Biochemist: Which surface does this nanobody cover on its target, a caspase family protein from Methanothrix?

Target: MIKNRYAILIASSTYQDSNLDCLVGPENDVDGLDEILKSLDYGKFSETHVLKNENRYSVLERIDEVFGKVSKDDLVLIYYSGHGKQDGNGKLYLTTKDTKINLLKSTSIPLDIIKIMIEPTFRSYASIS

Starting nanobody: QVQLVETGGGLVQAGGSLRLSCAASGNIFVILRMGWYRQAPGKQRELVAAIRLSGRAKYADSVQGRFTISRDNAKNAVYLQMNSLTPEDTAVYFCNAIVLLDGSDDPLEDYWGQGTQVTVSS

Backbone model:
């Protein structure tokens, strides 16, 4: 049984790096989804967070804030519309307005970071022997 | 890469207080989570307290109400104020940080300090 539903809707359509093409659709994508999530008869979302063309730090801070308050009975939807890029090992990165494409790994949001942010506040070190 | 340096440990009588500090240095973009773990002789390492980027904190049940964790994001530092200490709090205290590195090919890393001894005498 899901108690609370949170959404983080991220649109990255404008980029400081000229080698990342600006996109037309992402802002409309997140606005459309936000409207749908607010209008549901069932599974209504308690909070929606719409982030448009925010820098990497601001996106990470908002994700952390939401995951810091959710419980195991809550649902969090993360939606990203923008340039998704892969490195040579197939790891996925979400670009933001301040991403530099030639420094992808260090200027984007690695998707694997979400696993760390989902975990409870604590790392378990029990029973590893 | 990143070094964590703990300070503030020592010997204190029961009922006393200590303040632990941990400073992170290196190629840090942001520290997603910082925390304190402790390990007493013959026991497994256990979480004491952790604090998220947003400032939300969580505590082990055994220290709730006595210990306070805080962070200074500008200094990349975390602090543990330990009040009402008992001999059961005697342990080596380790700082931990989950870091998003700047300028690295593998940007997400987990770091540990060397530990600082806290001894609470009865």
């Amino acid at each position: 049984m899901i108690k609370n539903r949170y959404a983080i809707l991220i649109a990255s359509s404008t980029y400081q790096d000229s080698n990342l093409d600006c996109l037309v659709g992402p802002e409309n994508d997140v606005d459309g989804l936000d409207e749908i999530l607010k209008s549901l008869d069932y599974g209504k979302f308690s909070e929606t967070h719409v982030l448009k063309n925010e820098n990497r730090y601001s996106v990470l801070e908002r994700i952390d804030e939401v995951f810091g308050k959710v419980s195991k009975d809550d649902l969090v939807l993360i939606y990203y519309s923008g340039h998704g890029k892969q490195d040579g090992n197939g790891k996925l990165y979400l670009t933001t307005k301040d991403t530099k494409i030639n420094l992808l790994k260090s200027t984007s949001i690695p998707l694997d970071i979400i696993k760390i942010m989902i975990e409870p506040t604590f790392r378990s070190y029990a029973s590893i022997s | 890469q990143v070094q964590l340096v703990e300070t503030g440990g020592g010997l204190v009588q029961a009922g006393g207080s200590l303040r632990l500090s941990c400073a992170a240095s290196g190629n840090i973009f942001v520290i997603l989570r910082m925390g304190w773990y402790r390990q007493a002789p013959g026991k497994q390492r256990e979480l004491v307290a952790a604090i998220r980027l947003s400032g939300r904190a969580k505590y082990a049940d055994s220290v709730q109400g006595r210990f306070t964790i805080s962070r200074d994001n500008a200094k990349n530092a975390v602090y543990l104020q330990m009040n009402s200490l008992t001999p059961e709090d005697t342990a080596v205290y380790f700082c931990n940080a989950i870091v998003l590195l700047d300028g690295s090919d593998d940007p997400l890393e987990d770091y540990w300090g060397q530990g600082t001894q806290v001894t609470v005498s009865s």

Structural biologist: It covers a helix bearing the target's acidic E61, D64 and E65, a hydrophobic patch around I113 and I116, and the loop that follows. All structures and binding outcomes here are computed, and none has been checked by experiment.

Biochemist: Tighter or looser binding after I98F+D110I in the binder?

Structural biologist: Much looser, by prediction. I98 rests against target I116, while D110 grazes target R123. The variant cannot be placed reliably. Phenylalanine may crowd the patch, but either mutation could be responsible.

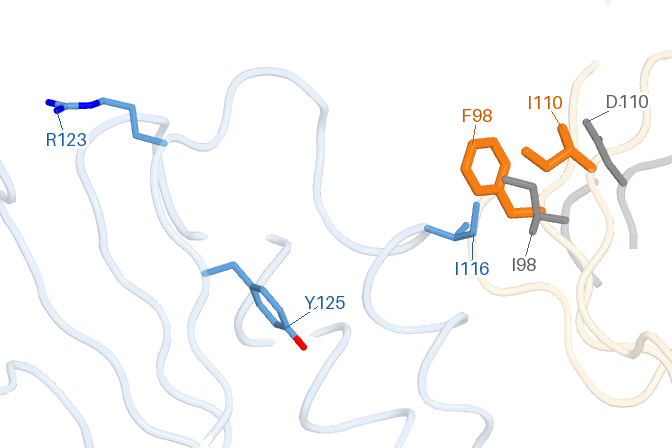
I98F+D110I near target I116, R123 and Y125, with old side chains gray, new ones orange and target residues blue. These views use one predicted model apiece and draw its polar contacts as dashes; a bond that most other predictions lack is treated as absent in the text.

Biochemist: What is the expected effect of R52N+I98L?

Structural biologist: It is expected to diminish binding greatly. R52 forms a salt bridge with target D64 and a hydrogen bond to the target's M117 backbone. No dependable pose emerges, but short, neutral asparagine probably cannot do both jobs. Leucine may also fit target I116 differently.

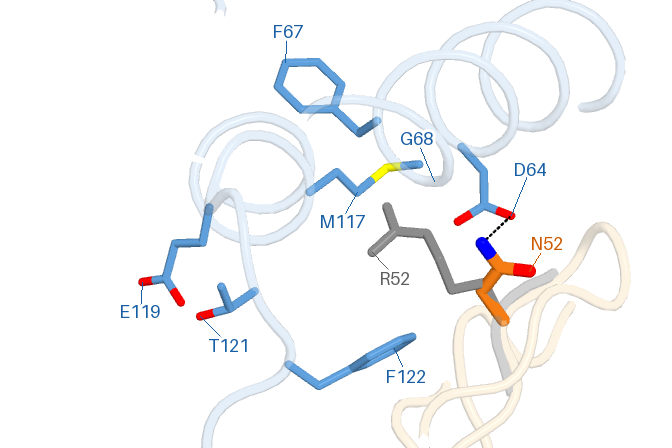
R52N near target D64, F67, G68 and M117.

Biochemist: Is L32F+G103R a stronger binder than the incumbent, our best design so far?

Structural biologist: No, it is predicted to be far weaker. L32 sits against target I113, and G103 skims target S106. Both replacements add bulk that may not fit, though their contacts are uncertain.

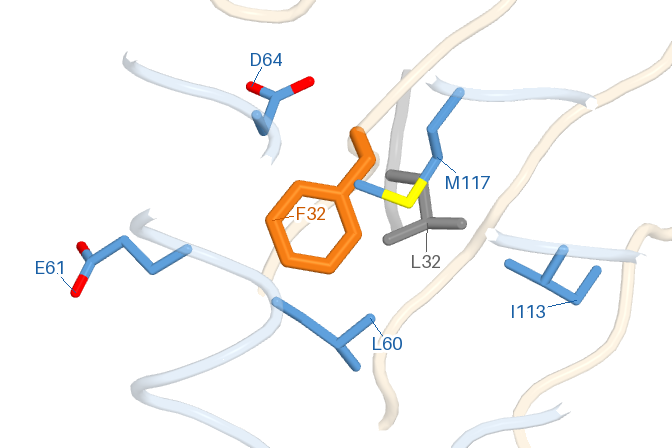
L32F near target L60, I113 and M117.

Biochemist: How should S54K+D105S compare with the incumbent?

Structural biologist: Binding is likely impaired. K54 gains a salt bridge to target E61 but loses serine's side-chain hydrogen bond to target D64. Binder position 105 stays marginal, so I suspect the lost bond outweighs the new charge pair.

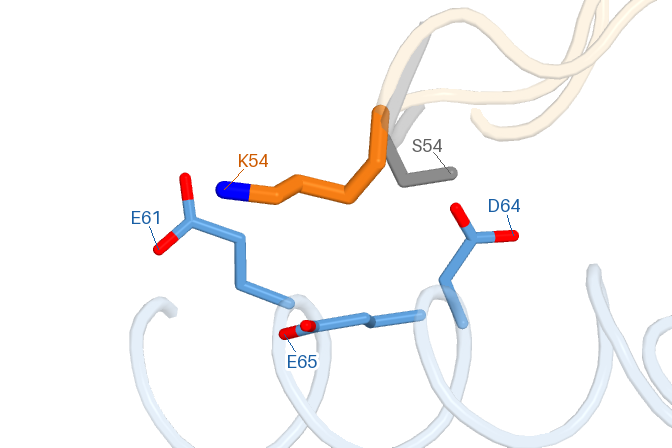
S54K beside target E61, D64 and E65.

Biochemist: Tell me what R56T+Y59L does to affinity.

Structural biologist: It raises predicted affinity, and both mutations enter the incumbent. Binder R56 lies against target G68 and K69, whereas threonine keeps only G68. Removing a positive charge beside that lysine may relieve repulsion. Binder position 59 has no steady contact before or after, but could contribute indirectly.

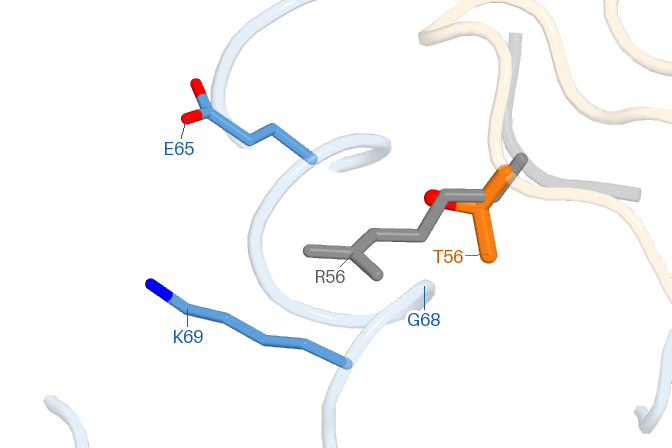
R56T beside target E65, G68 and K69.

Biochemist: With L100F+E109Q+D110E, would the complex be more or less stable?

Structural biologist: More stable in the model, so all three carry forward. L100 contacts target I113; in a shifted pose, F100 also reaches target L60, S106 and P110. The ring plausibly fills this largely nonpolar site better. Binder positions 109 and 110 make little or no contact, although this step cannot separate the contributions.

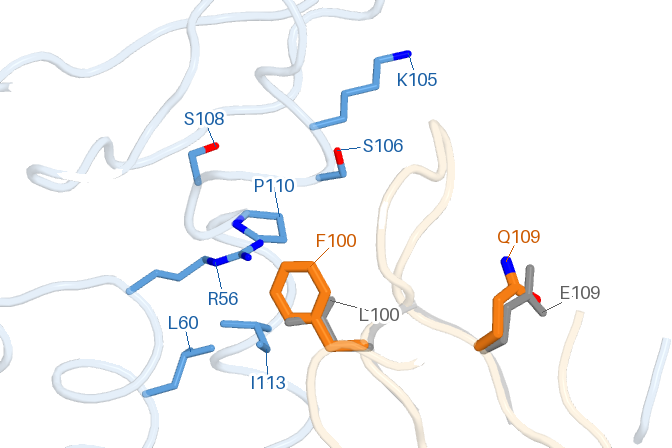
L100F+E109Q with target L60, S106, P110 and I113.

Biochemist: Tighter or looser after S54N+T56D?

Structural biologist: Predicted to be much looser, with no trustworthy pose. The serine hydroxyl that bonds to target D64 is gone, and aspartate replaces the threonine on target G68, perhaps bringing negative charge too near the acidic helix.

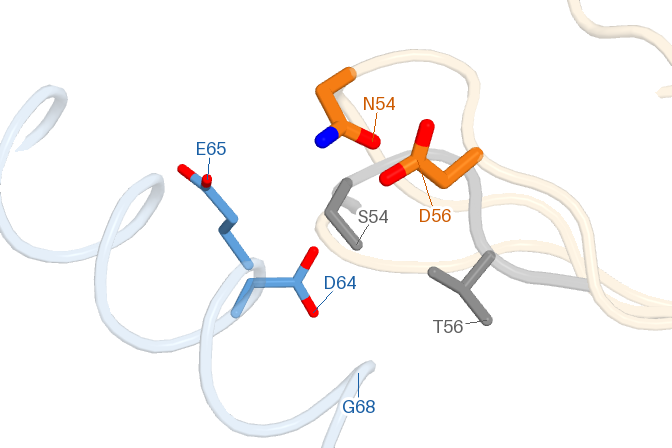
S54N+T56D beside target D64, E65 and G68.

Biochemist: What effect should L32Y+L59W+D105W have?

Structural biologist: It is expected to diminish binding sharply. L59 and D105 only brush target F122 and K105, respectively, while L32 leans on target I113. Tyrosine might be too large there, but the new arrangement is unresolved.

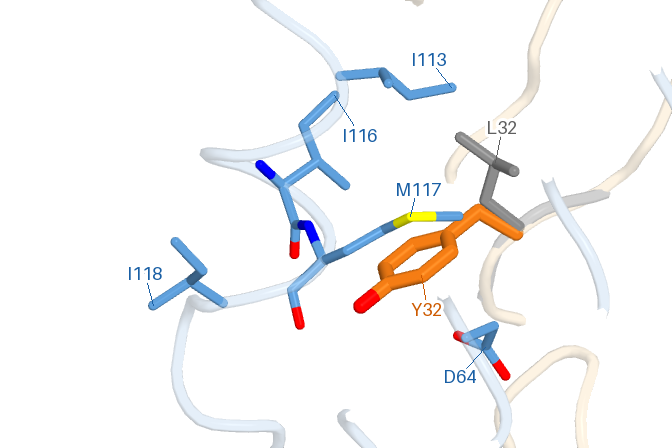
L32Y, overlaid on the earlier pose, near target I113, I116 and M117.

Biochemist: Is D105S+P107I+L108R stronger than the incumbent?

Structural biologist: No, weaker in the prediction. L108 covers target P110, I113 and I116. Arginine keeps only I116 of those and pairs with target E119, but approaches the target's positive R123. Binder positions 105 and 107 lose their faint contacts. Lost packing and repulsion may outweigh the bonds gained as the pose shifts.

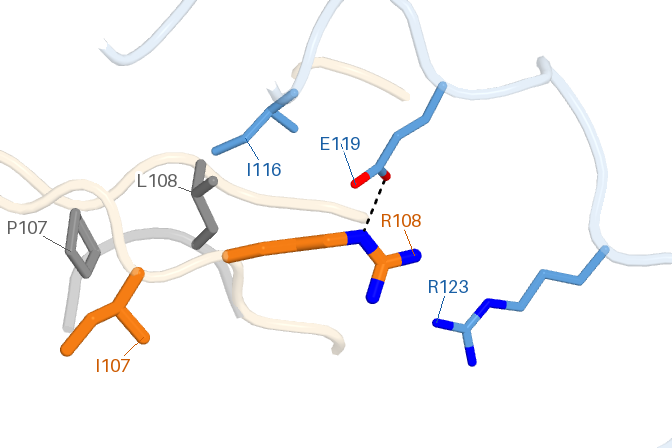
L108R+P107I near target I116, E119 and R123, with the old binder overlaid on the new pose.

Biochemist: Give me the expected outcome of T56S+P107S+L108E.

Structural biologist: Binding is likely much impaired. The binder shifts, and its E108 and E110 form salt bridges with target R123. However, packing on target P110, I113 and Y57 is reduced, and S56 scarcely reaches target G68. Charge pairs seem a poor substitute for that nonpolar contact.

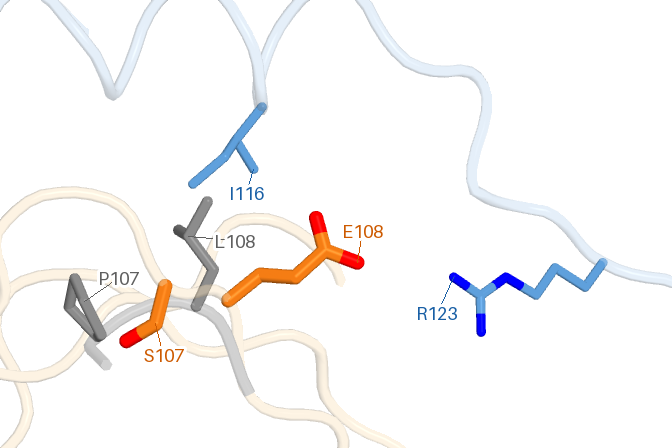
L108E+P107S near target I116 and R123, with the old binder overlaid on the new pose.

Biochemist: What does L32K+F100N+P107D do to affinity?

Structural biologist: It lowers predicted affinity greatly. P107 is peripheral, but L32 and F100 both cover target I113. The model settles on no clear pose; presumably charged and polar replacements suit that greasy surface poorly.

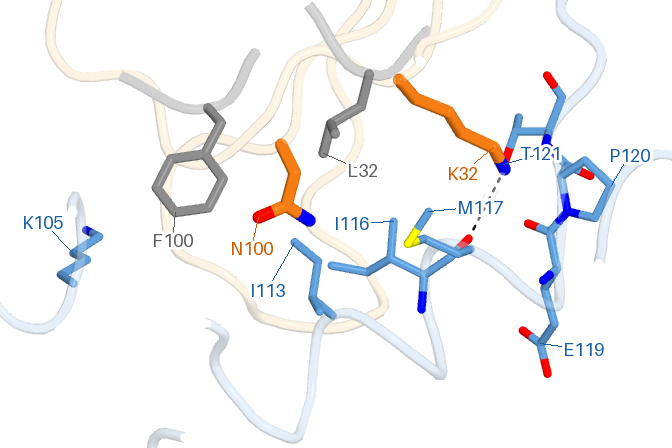
L32K+F100N near target I113, I116 and M117.

Biochemist: Would L32P+L53F make the complex more or less stable?

Structural biologist: Far less stable, as computed. P32 still meets target I113, though proline may strain the loop. F53 keeps target E61 and gains Y57, but loses leucine's packing and backbone hydrogen bond with target D64. A new bond from binder R52 to the target's E119 backbone apparently cannot compensate.

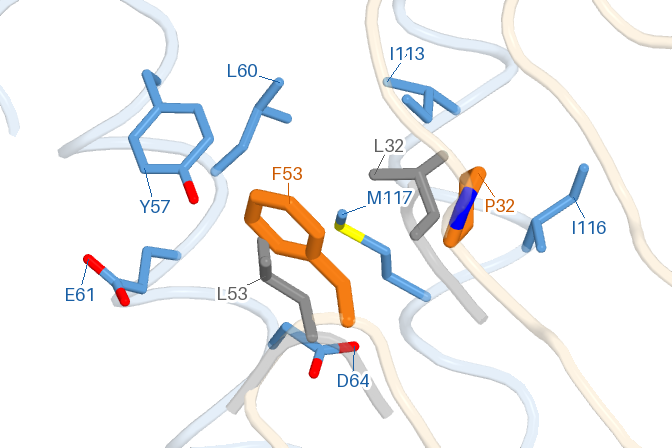
L53F+L32P with target Y57, E61, D64 and I113.

Biochemist: Tighter or looser after R52E+L53Y?

Structural biologist: Much looser, the model suggests. Both original residues grip target D64. The new contacts are uncertain, but glutamate would replace a salt bridge with like charges, and tyrosine might displace the neighboring backbone bond.

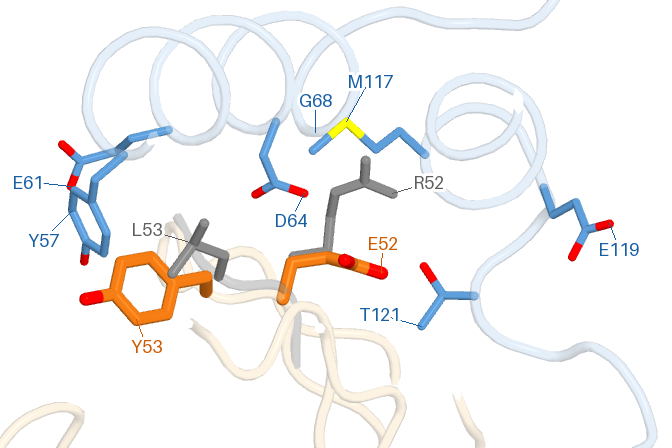
R52E+L53Y, overlaid on the earlier pose, near target E61, D64 and M117.

Biochemist: What is the expected effect of R52N+F100L?

Structural biologist: It is expected to diminish binding markedly. N52 touches target D64 without arginine's salt bridge or its bond to target M117. L100 retains target P110 and I113 but gives up L60 and S106. Both losses probably matter, despite new contacts with target K105 and D112 as the binder moves.

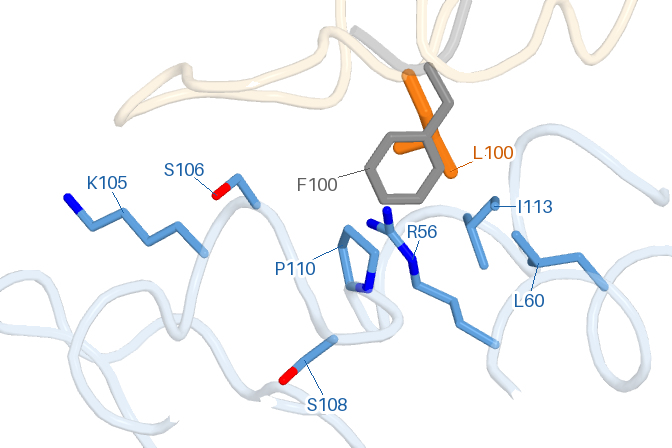
F100L with target L60, S106, P110 and I113.

Biochemist: Is S54M+E110Y a stronger binder than the incumbent?

Structural biologist: No, far weaker by prediction, and it cannot be positioned with confidence. E110 hardly meets target Y125, so the likelier cause is methionine's inability to replace the hydroxyl bonded to target D64.

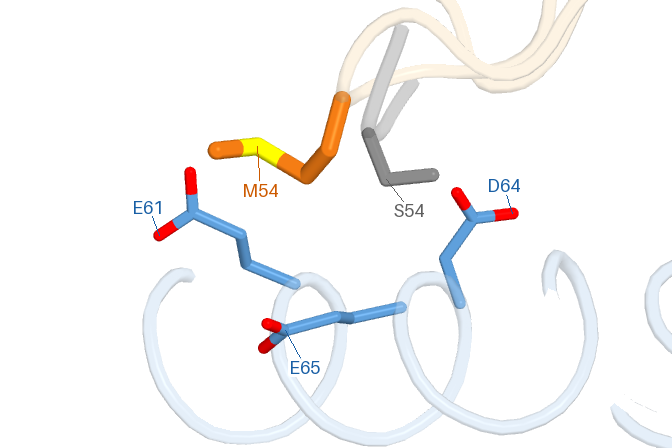
S54M, overlaid on the earlier pose, beside target E61, D64 and E65.

Biochemist: How should L59Q+G103L compare?

Structural biologist: Binding is likely comparable, and the incumbent stays. Q59 loses a faint contact with target F122, while L103 lies against target K105, where glycine only skimmed S106. The pose shifts and binder R33 gains a salt bridge to target D64. The contacts do not explain why no benefit follows.

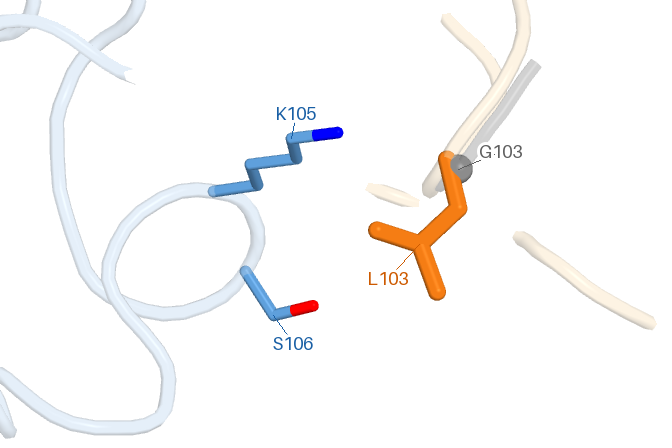
G103L near target K105 and S106, with the old binder overlaid on the new pose.

Biochemist: Tell me what F29W+L59F+L108R does to affinity.

Structural biologist: It lowers modelled affinity greatly. F29 rests on target R56 and Y57; in a shifted pose, tryptophan leaves Y57 and reaches target L60, S106, I109 and P110. F59 makes no steady contact, and R108 again loses target P110 and I113, which may outweigh the larger ring's gains.

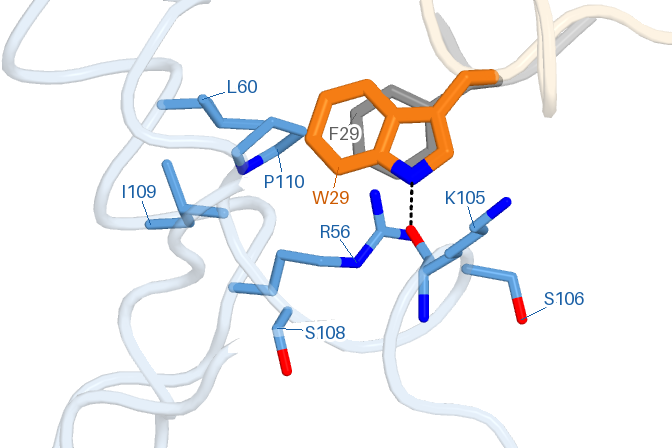
F29W near target R56, L60, S106 and P110, with the old binder overlaid on the new pose.

Biochemist: Which design is best overall?

Structural biologist: The one carrying R56T+Y59L+L100F+E109Q+D110E. It is predicted to bind far better than the start, with moderate confidence in its interface.

Final nanobody: QVQLVETGGGLVQAGGSLRLSCAASGNIFVILRMGWYRQAPGKQRELVAAIRLSGTAKLADSVQGRFTISRDNAKNAVYLQMNSLTPEDTAVYFCNAIVFLDGSDDPLQEYWGQGTQVTVSS

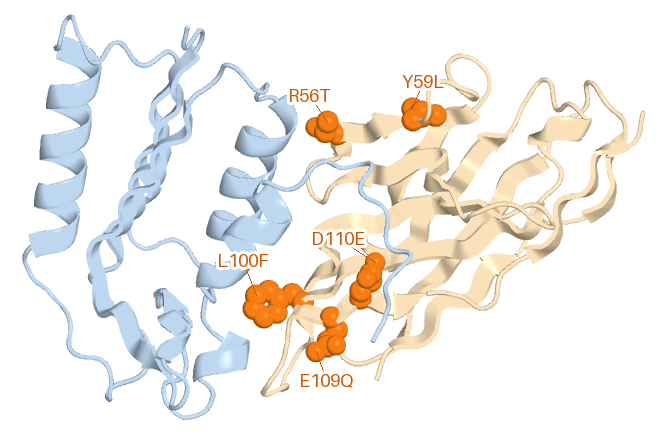
The whole final complex, with the target pale blue, the binder pale orange and side chains that differ from the start as orange spheres.

Biochemist: What does this target want from a binder?

Structural biologist: At the acidic helix, the predictions favor a grip on target D64 from three CDR2 residues: positive R52, aliphatic L53 and small, hydroxyl-bearing S54. Beside them, neutral threonine appears to suit binder position 56.

Over target L60, P110, I113 and I116, they favor nonpolar cover from the binder, with an aromatic ring at 100 and aliphatic side chains at 32, 98 and 108. Binder F29 and V30 extend that cover to target Y57.

Because every step combines mutations, these preferences are inferences. The predictions argue against aromatics at binder positions 32 and 53, longer side chains at 54, losing arginine at 52, and putting charge on the hydrophobic patch, even when it gains a salt bridge.